The target was a GNAT family N-acetyltransferase from Actinomycetes.

Target sequence: MVPDLPANPLAIELTLSHRRLWWQIDDEDELPEQWHASADISALDVCPEGLRHVGDVSLVIADLTKERNLLDSVVLGEWALEFIAETVIDPDAGKLHPELDKEISPGPPRIVILRRVEVVEGWRGHGLGAALVASAMRILAPDARMGACRVSPLDFPYPGDRVASELASVRAGAMLERIGFRRWNGVHVVDLRDPALLDARMEILDQWWPESDSSER

Starting minibinder sequence: MTARPERAGARMLAYAREQLGDDSLVVRIRPDPDDPEVAIVNVVDEDGEVVDRHRLEDKSLARADR

This is the structural model for those sequences.
Amino acid sequence: MVPDLPANPLAIELTLSHRRLWWQIDDEDELPEQWHASADISALDVCPEGLRHVGDVSLVIADLTKERNLLDSVVLGEWALEFIAETVIDPDAGKLHPELDKEISPGPPRIVILRRVEVVEGWRGHGLGAALVASAMRILAPDARMGACRVSPLDFPYPGDRVASELASVRAGAMLERIGFRRWNGVHVVDLRDPALLDARMEILDQWWPESDSSER
Amino acid sequence: MTARPERAGARMLAYAREQLGDDSLVVRIRPDPDDPEVAIVNVVDEDGEVVDRHRLEDKSLARADR
């Protein structure tokens, strides 16, 4: 057993899922896809049953070729998604902002928006949040062009303690930058074809292979 | 029309009011002093403290056309 963790994190499995009403497929492109990655250990003999759930990654996939893009606030329902769309999409053309379009590798005209990553308390402190995000982005990369995330102190509301909120947002931004994201006009973006995303994931994995203790990040 | 900073500000404000429970929050928009094509959108509280900030390109603010 790896010290300070319930089990060896190399045993963690990701399940990615997307739910949609069966009759809306292909006929209803009004809503962005909501995706969820669940990180779990399924092997019974290596992890206490109550600690088999490791974490969650929530993602939204927007398709730039759809009649409705992310800019229709009624369709999205969440301000952060609308905010990212306003920043990275050219509303007149329904595609990436021209400066991003020339800097991001060609690919399927979809963007993956990271909404949230959470690591269960017993699994925290070992860089797993970064690893889960990088892995989820890597799994979705064949079907998308760019990843995006907006980090704000408001995502970490500590009433009466704005310093704590700022520190949490800085740490979240630093985590994203470590796995290949860069800041662009207040949004973190990553080229899903950039080998830096793959390299960052492999760097995290090397800390655990073979059975070495992880470094805190 | 080309109210990108105003739309962003409205969205930022709504989120900030929801997260902080503070209806006194307001939006301040100004051009970036270092880049005339960029607007800086701030949400500020009643004491003038910035609780959220966003920097976005707005070509309507710049003389650089296209």

Every structure and binding outcome described here was computed, and none was measured.

## Variant 1: positions 11, 52 and 54

R11->E + D52->T + H54->Q was predicted to bind worse than the starting design, which remained the incumbent. Binder R11 had formed salt bridges with target E82 and E86, binder D52 had paired with target R150, and binder H54 had rested on target F83 while hydrogen bonding to T87. The variant could not be placed reliably. Putting a glutamate beside the target's acids looked unfavorable, but any of the mutations could have contributed.

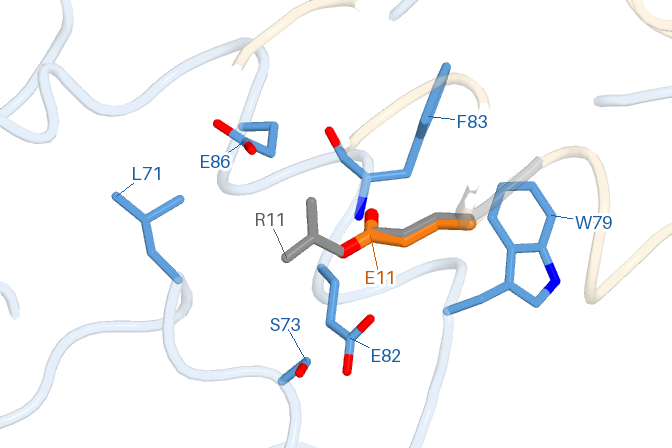
R11->E laid onto the earlier pose, with the old side chain gray, the new one orange, and target residues including W79, E82 and E86 blue. In every panel, a dashed line is a polar contact in that particular model; some don't hold up in repeat predictions, and the text doesn't count them.

## Variant 2: positions 4, 7 and 12

The R4->Q + R7->K + M12->V variant was expected to associate less readily than the incumbent. Along the binder's first helix, R4 had hydrogen bonded to the target backbone at E86 and I89, R7 had paired with target E86, and M12 had lain against target F83. No dependable binding mode emerged. Each replacement shortened a side chain, so lost reach was a plausible cause.

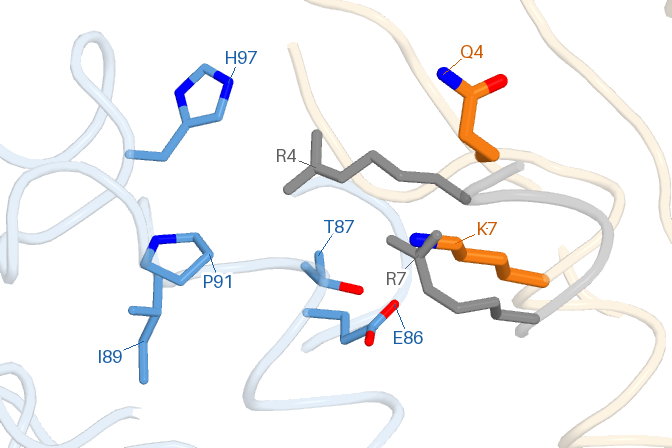
R4->Q + R7->K, with target E86, I89 and P91.

## Variant 3: positions 12, 54 and 57

Applied to this binder, M12->L + H54->D + E57->A was predicted to be detrimental. Binder M12 and H54 had both touched target F83, while binder E57 had hydrogen bonded to target H97, close to the like charge of target E99. The new arrangement was uncertain. Any relief from removing that repulsion may have been outweighed by putting a small carboxylate where the histidine ring had met a hydrophobic surface.

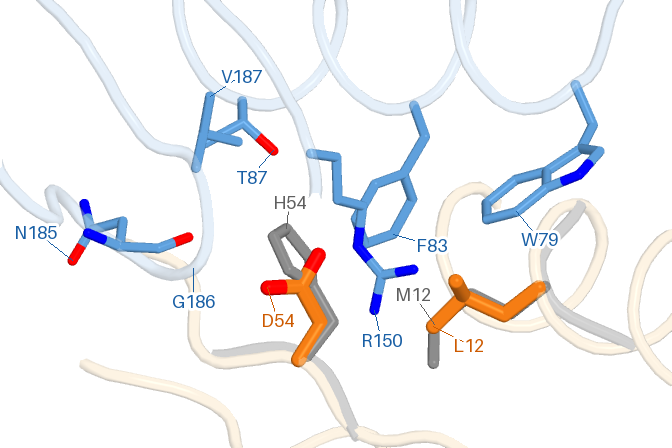
M12->L + H54->D superimposed on the earlier pose, with target W79, F83 and T87.

## Variant 4: position 8

With A8->F, the binder was predicted to bind far more avidly, and this variant became the incumbent. The alanine, on the first helix, had reached only target F83. The phenyl ring spanned target W79, F83 and E86, on successive turns of a helix, and probably buried aromatic surface that a methyl group had left uncovered.

The binder also shifted. Its M12 now reached target W79, its H54 met target N185, and its R4 formed a salt bridge with target E86. In exchange, binder R7 let go of target E86, and binder D52 lost its hydrogen bond to target S152.

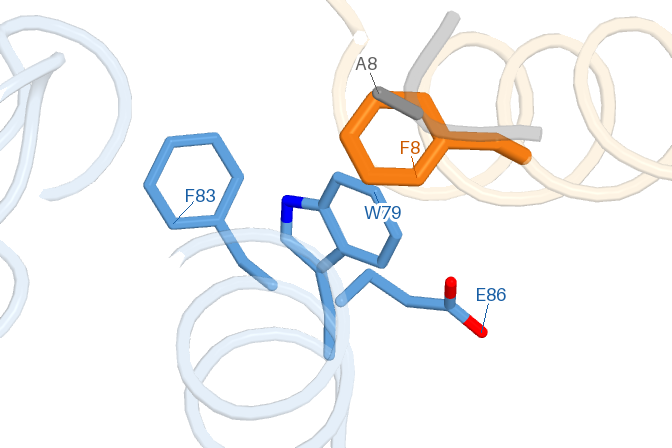
A8->F, with target W79, F83 and E86.

## Variant 5: positions 6, 49 and 57

The computed effect of E6->Q + E49->D + E57->L on binding was positive, and all three mutations were carried forward. On the binder's third strand, L57 gave up the glutamate's hydrogen bond to target H97 but still lay against that residue, and neighboring L56 gained contact with target E86. Binder position 6 remained out of steady contact, while D49, in a loop, only grazed target R162. Shedding negative charge may have suited this acidic site, though no mutation was tested alone.

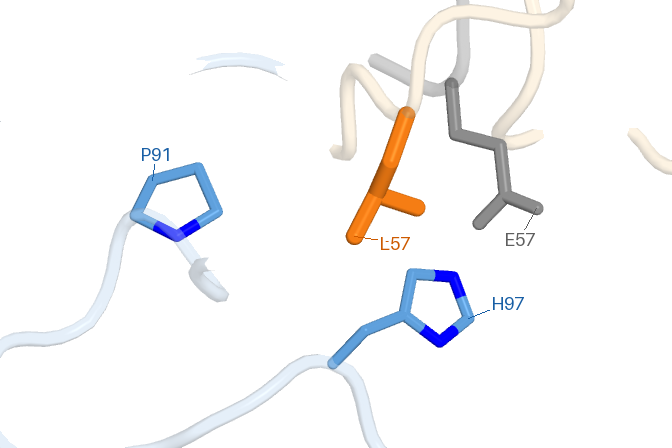
E57->L, with target P91 and H97.

## Variant 6: position 16

Introducing A16->E sharply decreased the predicted affinity. The alanine, on the binder's first helix, had just brushed target L154, and the glutamate variant had no trustworthy pose. A longer, charged side chain was probably hard to accommodate beside that leucine, or within the binder's own fold.

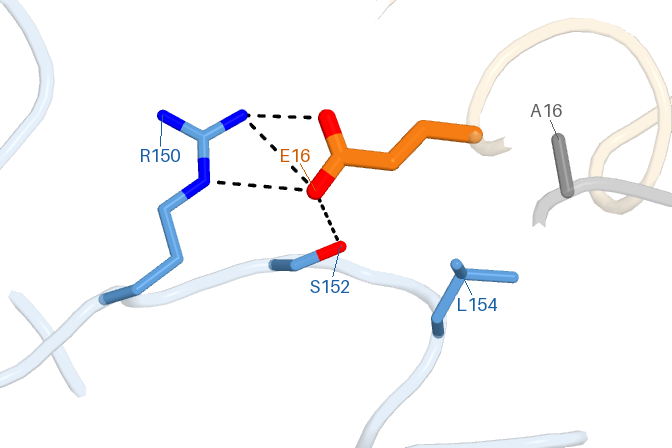
A16->E, with target R150, S152 and L154.

## Variant 7: position 20

The L20->I variant was dropped, with much worse predicted binding than the incumbent. Binder L20, farther along the same helix, had nestled against target L154, and its replacement left the binding mode unresolved. Since the two side chains share size and hydrophobic character, shape was the likely issue: isoleucine branches nearer the backbone and is less comfortable in a helix.

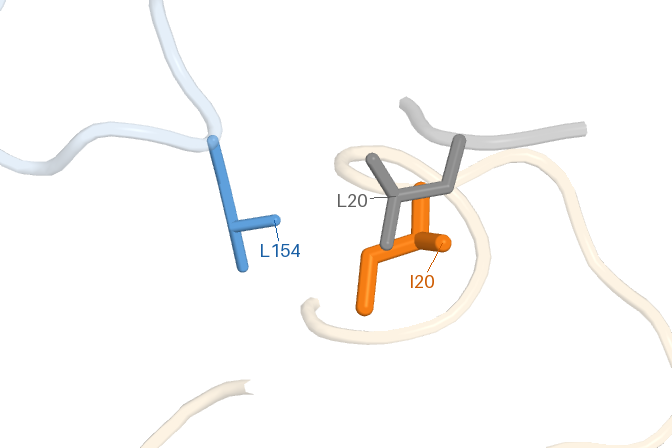
L20->I overlaid on the earlier pose, with target L154.

## Variant 8: positions 16, 54 and 59

The A16->M + H54->Y + K59->Y variant was modelled as associating far less readily than the incumbent. K59, on the binder's second helix, had formed salt bridges with target D90 and D92, which tyrosine could not reproduce. The other mutations added bulk beside target L154 and where the histidine had fitted against target F83, T87 and N185. Without a reliable complex, crowding and lost charge both remained possible explanations.

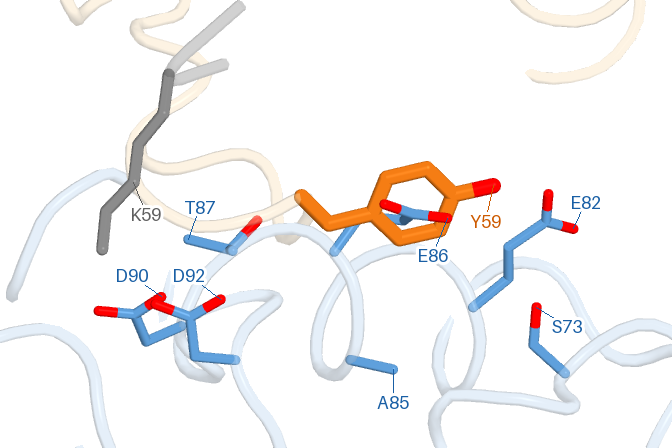
K59->Y laid onto the earlier pose, with target residues including D90 and D92.

## Variant 9: positions 5, 31 and 40

P5->V + P31->R + I40->L was predicted to be beneficial for binding, and the variant became the incumbent. These positions, in the binder's first helix, first strand and second strand respectively, made no persistent target contact before or after, so the contacts did not explain the gain. Replacing prolines may have steadied the secondary structure, but that was conjecture.

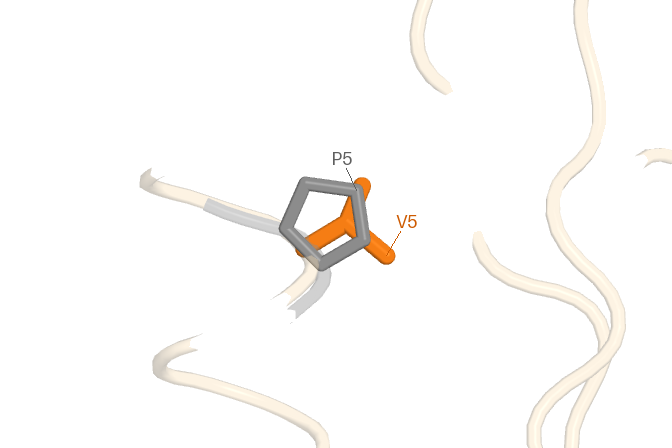
P5->V, with no target residue near enough to be drawn.

## Variant 10: positions 7, 8 and 55

With R7->W + F8->Y + R55->K, the binder was expected to bind much less avidly. Its W7 found target E82 and E86, where the arginine had made no lasting contact, and its K55 made a backbone hydrogen bond with target G186 in place of N185. However, the binder shifted: neither its Y8 nor its M12 held target W79, and its H54 no longer nestled against target F83 and T87. The new contacts apparently could not repay that disruption.

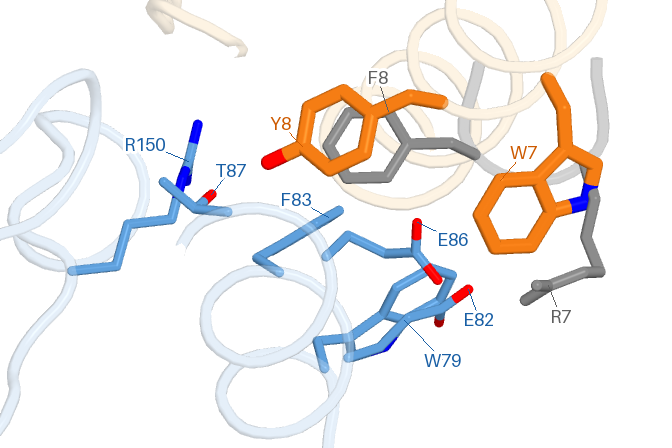
R7->W + F8->Y, with target W79, E82, F83 and E86.

## Variant 11: position 15

The effect of Y15->F on predicted binding was negative. The ring, on the binder's first helix, still lay against target W79 and L154, but the hydrogen bond to target D155 went with the hydroxyl. Binder Q19 also lost its packing against target L154. This clean comparison suggested that the hydroxyl contributed something beyond the ring's hydrophobic contact.

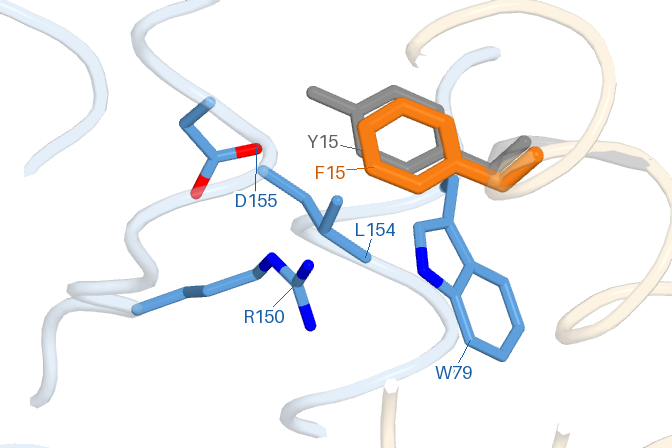
Y15->F, with target W79, L154 and D155.

## Variant 12: positions 8, 12 and 54

Introducing F8->Y + M12->L + H54->D greatly decreased the computed affinity. In the incumbent, these binder residues had together covered target W79, F83 and T87, and the variant found no convincing placement. Added polarity against that largely hydrophobic patch was a reasonable suspect, though the blame could not be divided among the mutations.

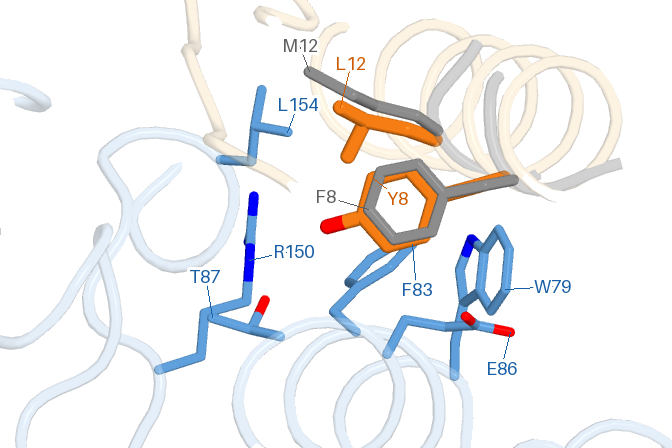
F8->Y + M12->L, with target W79, F83 and E86.

## Variant 13: positions 8, 54 and 57

The F8->V + H54->F + L57->F variant was discarded, being predicted to bind far worse. Binder V8 kept only target E86, losing W79 and F83. Binder F54 spread across target W79, F83, E86 and T87 but could not make the histidine's hydrogen bond to T87, and binder R55 lost its backbone hydrogen bond to target N185. Binder F57 simply retained target H97. An aromatic ring supplied from the strand seemed unable to make up for these losses.

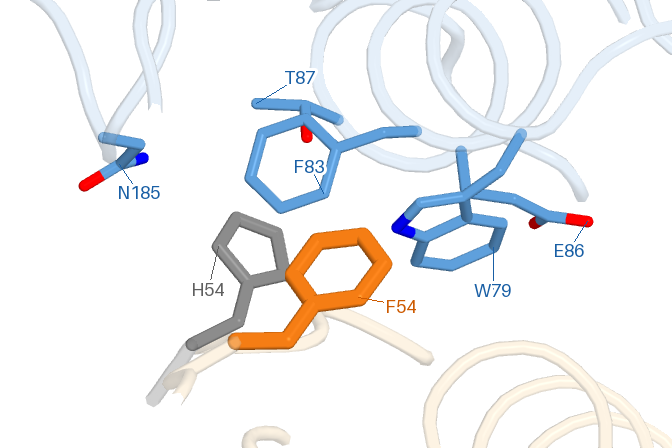
H54->F, with target W79, F83, E86 and T87.

## Variant 14: positions 8, 55 and 56

The F8->I + R55->K + L56->Y variant was predicted to associate much less readily than the incumbent. Binder Y56 added hydrogen bonding to target E86, which the leucine had only leaned on. Meanwhile binder I8 fell short of target W79, binder K55 merely skimmed target N185 and G186, and the binder's R4 and K59 lost their respective links to the backbone of target E86 and to target D90. These losses probably outweighed what the tyrosine offered.

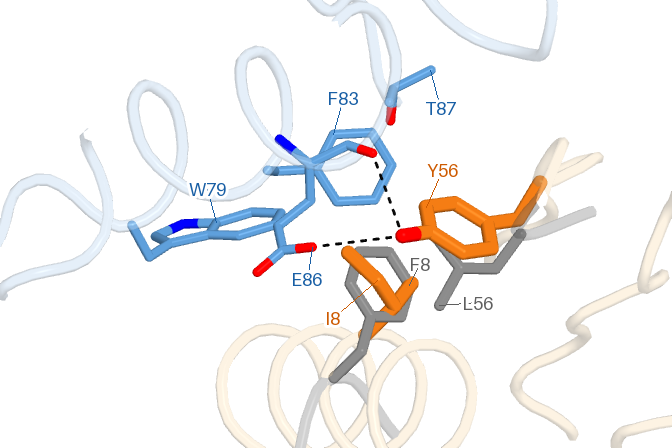
F8->I + L56->Y, with target W79, F83, E86 and T87.

## Variant 15: position 19

Applied to the incumbent, Q19->F was predicted to be strongly detrimental. The glutamine, on the binder's first helix, had both touched target L154 and hydrogen bonded to its backbone. Phenylalanine preserved only the packing. It may have left that backbone group without a partner, a cost that extra hydrophobic bulk would not offset.

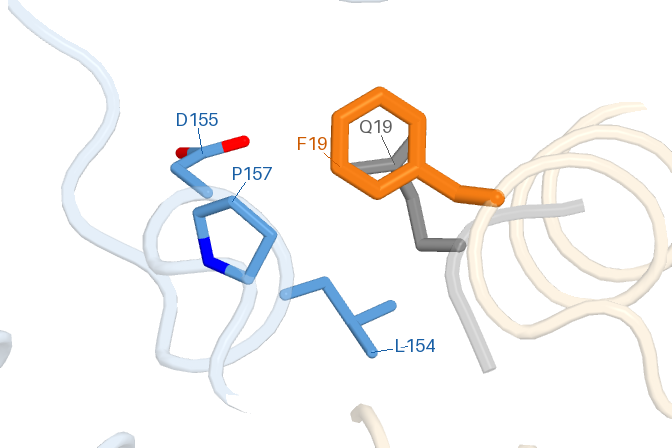
Q19->F, with target L154, D155 and P157.

## Variant 16: position 8

With F8->L, the binder was modelled as binding far less avidly. Leucine kept target F83 and E86 but missed W79, and binder R11 and M12 lost that tryptophan too, the methionine moving to target F83. Binder D52 regained its hydrogen bond to target S152, evidently to little avail. As a single mutation, this argued that hydrophobicity alone was insufficient here, and that the phenyl ring's reach and flat face mattered.

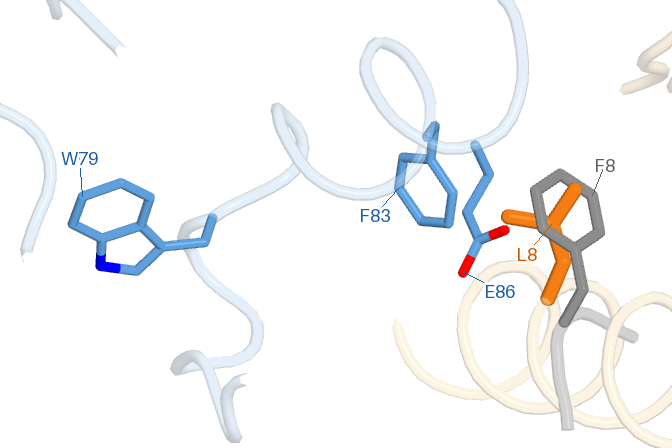
F8->L, with target W79, F83 and E86.

## Variant 17: positions 11, 54 and 59

The predicted effect of R11->V + H54->Y + K59->Y on binding was strongly negative. Binder R11 had lain along target W79, paired with target E82 and hydrogen bonded to the backbone of target G77. Binder H54 had hydrogen bonded to target T87, and binder K59 had paired with target D90. The new pose was too uncertain to interpret, but removing basic residues from opposite an acidic surface was a likely cost.

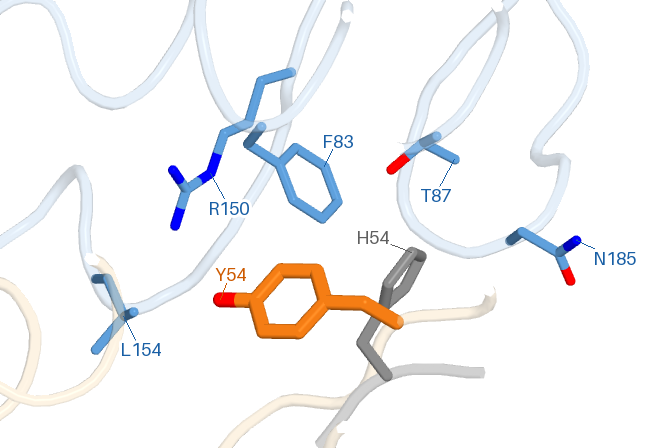
H54->Y, with target F83, T87 and N185.

## Variant 18: positions 12, 57 and 60

Introducing M12->V + L57->T + S60->K greatly lowered the expected affinity. The binder's M12 had rested on target W79 and its L57 on target H97, while its S60 had scarcely reached target D92. No credible complex emerged. The shorter, beta-branched residues may have given up packing that a lysine near an aspartate could not compensate for.

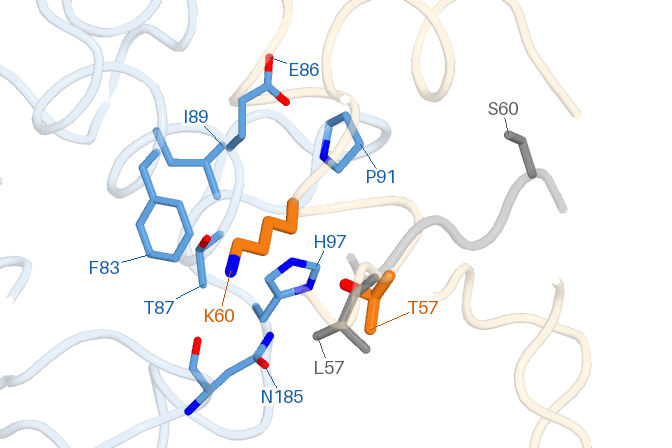
L57->T + S60->K superimposed on the earlier pose, with target T87, P91 and H97.

## What the target wants

The best design was variant 9, with far better predicted binding than the start and a confidently modelled interface. It carried P5->V + E6->Q + A8->F + P31->R + I40->L + E49->D + E57->L.

Final sequence: MTARVQRFGARMLAYAREQLGDDSLVVRIRRDPDDPEVALVNVVDEDGDVVDRHRLLDKSLARADR

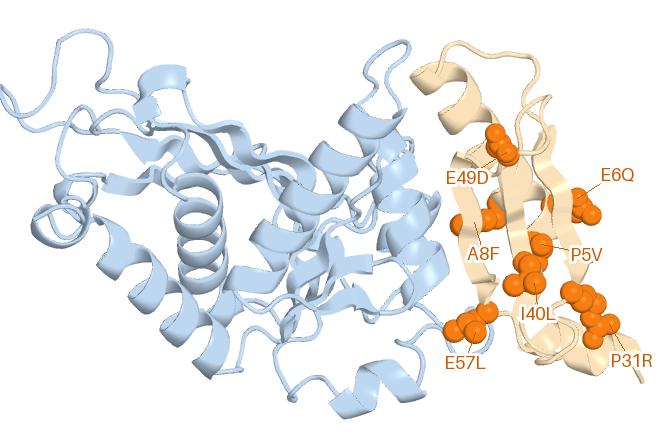
The whole final complex, with the target pale blue, the binder pale orange, and side chains that differ from the start as orange spheres.

Above all, the predictions favored phenylalanine at binder position 8, covering target W79 and F83 with help from binder R11, M12 and Y15. Around target L154 and D155, they favored packing combined with hydrogen bonding, from tyrosine at binder position 15 and glutamine at 19, alongside a small alanine at 16 and leucine at 20.

The preferred model also set binder H54 against target F83 and T87, and binder L56 and L57 against target E86 and H97. It matched charges, with binder R4, R11 and K59 facing target E86, E82 and D90, and binder D52 facing target R150. Support for these choices, and for M12, was weaker, because those positions changed only in combinations.

The predictions disfavored a smaller aliphatic residue at binder position 8, glutamate at 16, isoleucine at 20, and loss of the hydrogen bonding groups at 15 or 19. Combinations that replaced binder M12 or H54, or removed the basic residues paired with the target's acids, also consistently fared worse. New contacts elsewhere never made up for letting target W79 slip away from binder position 8.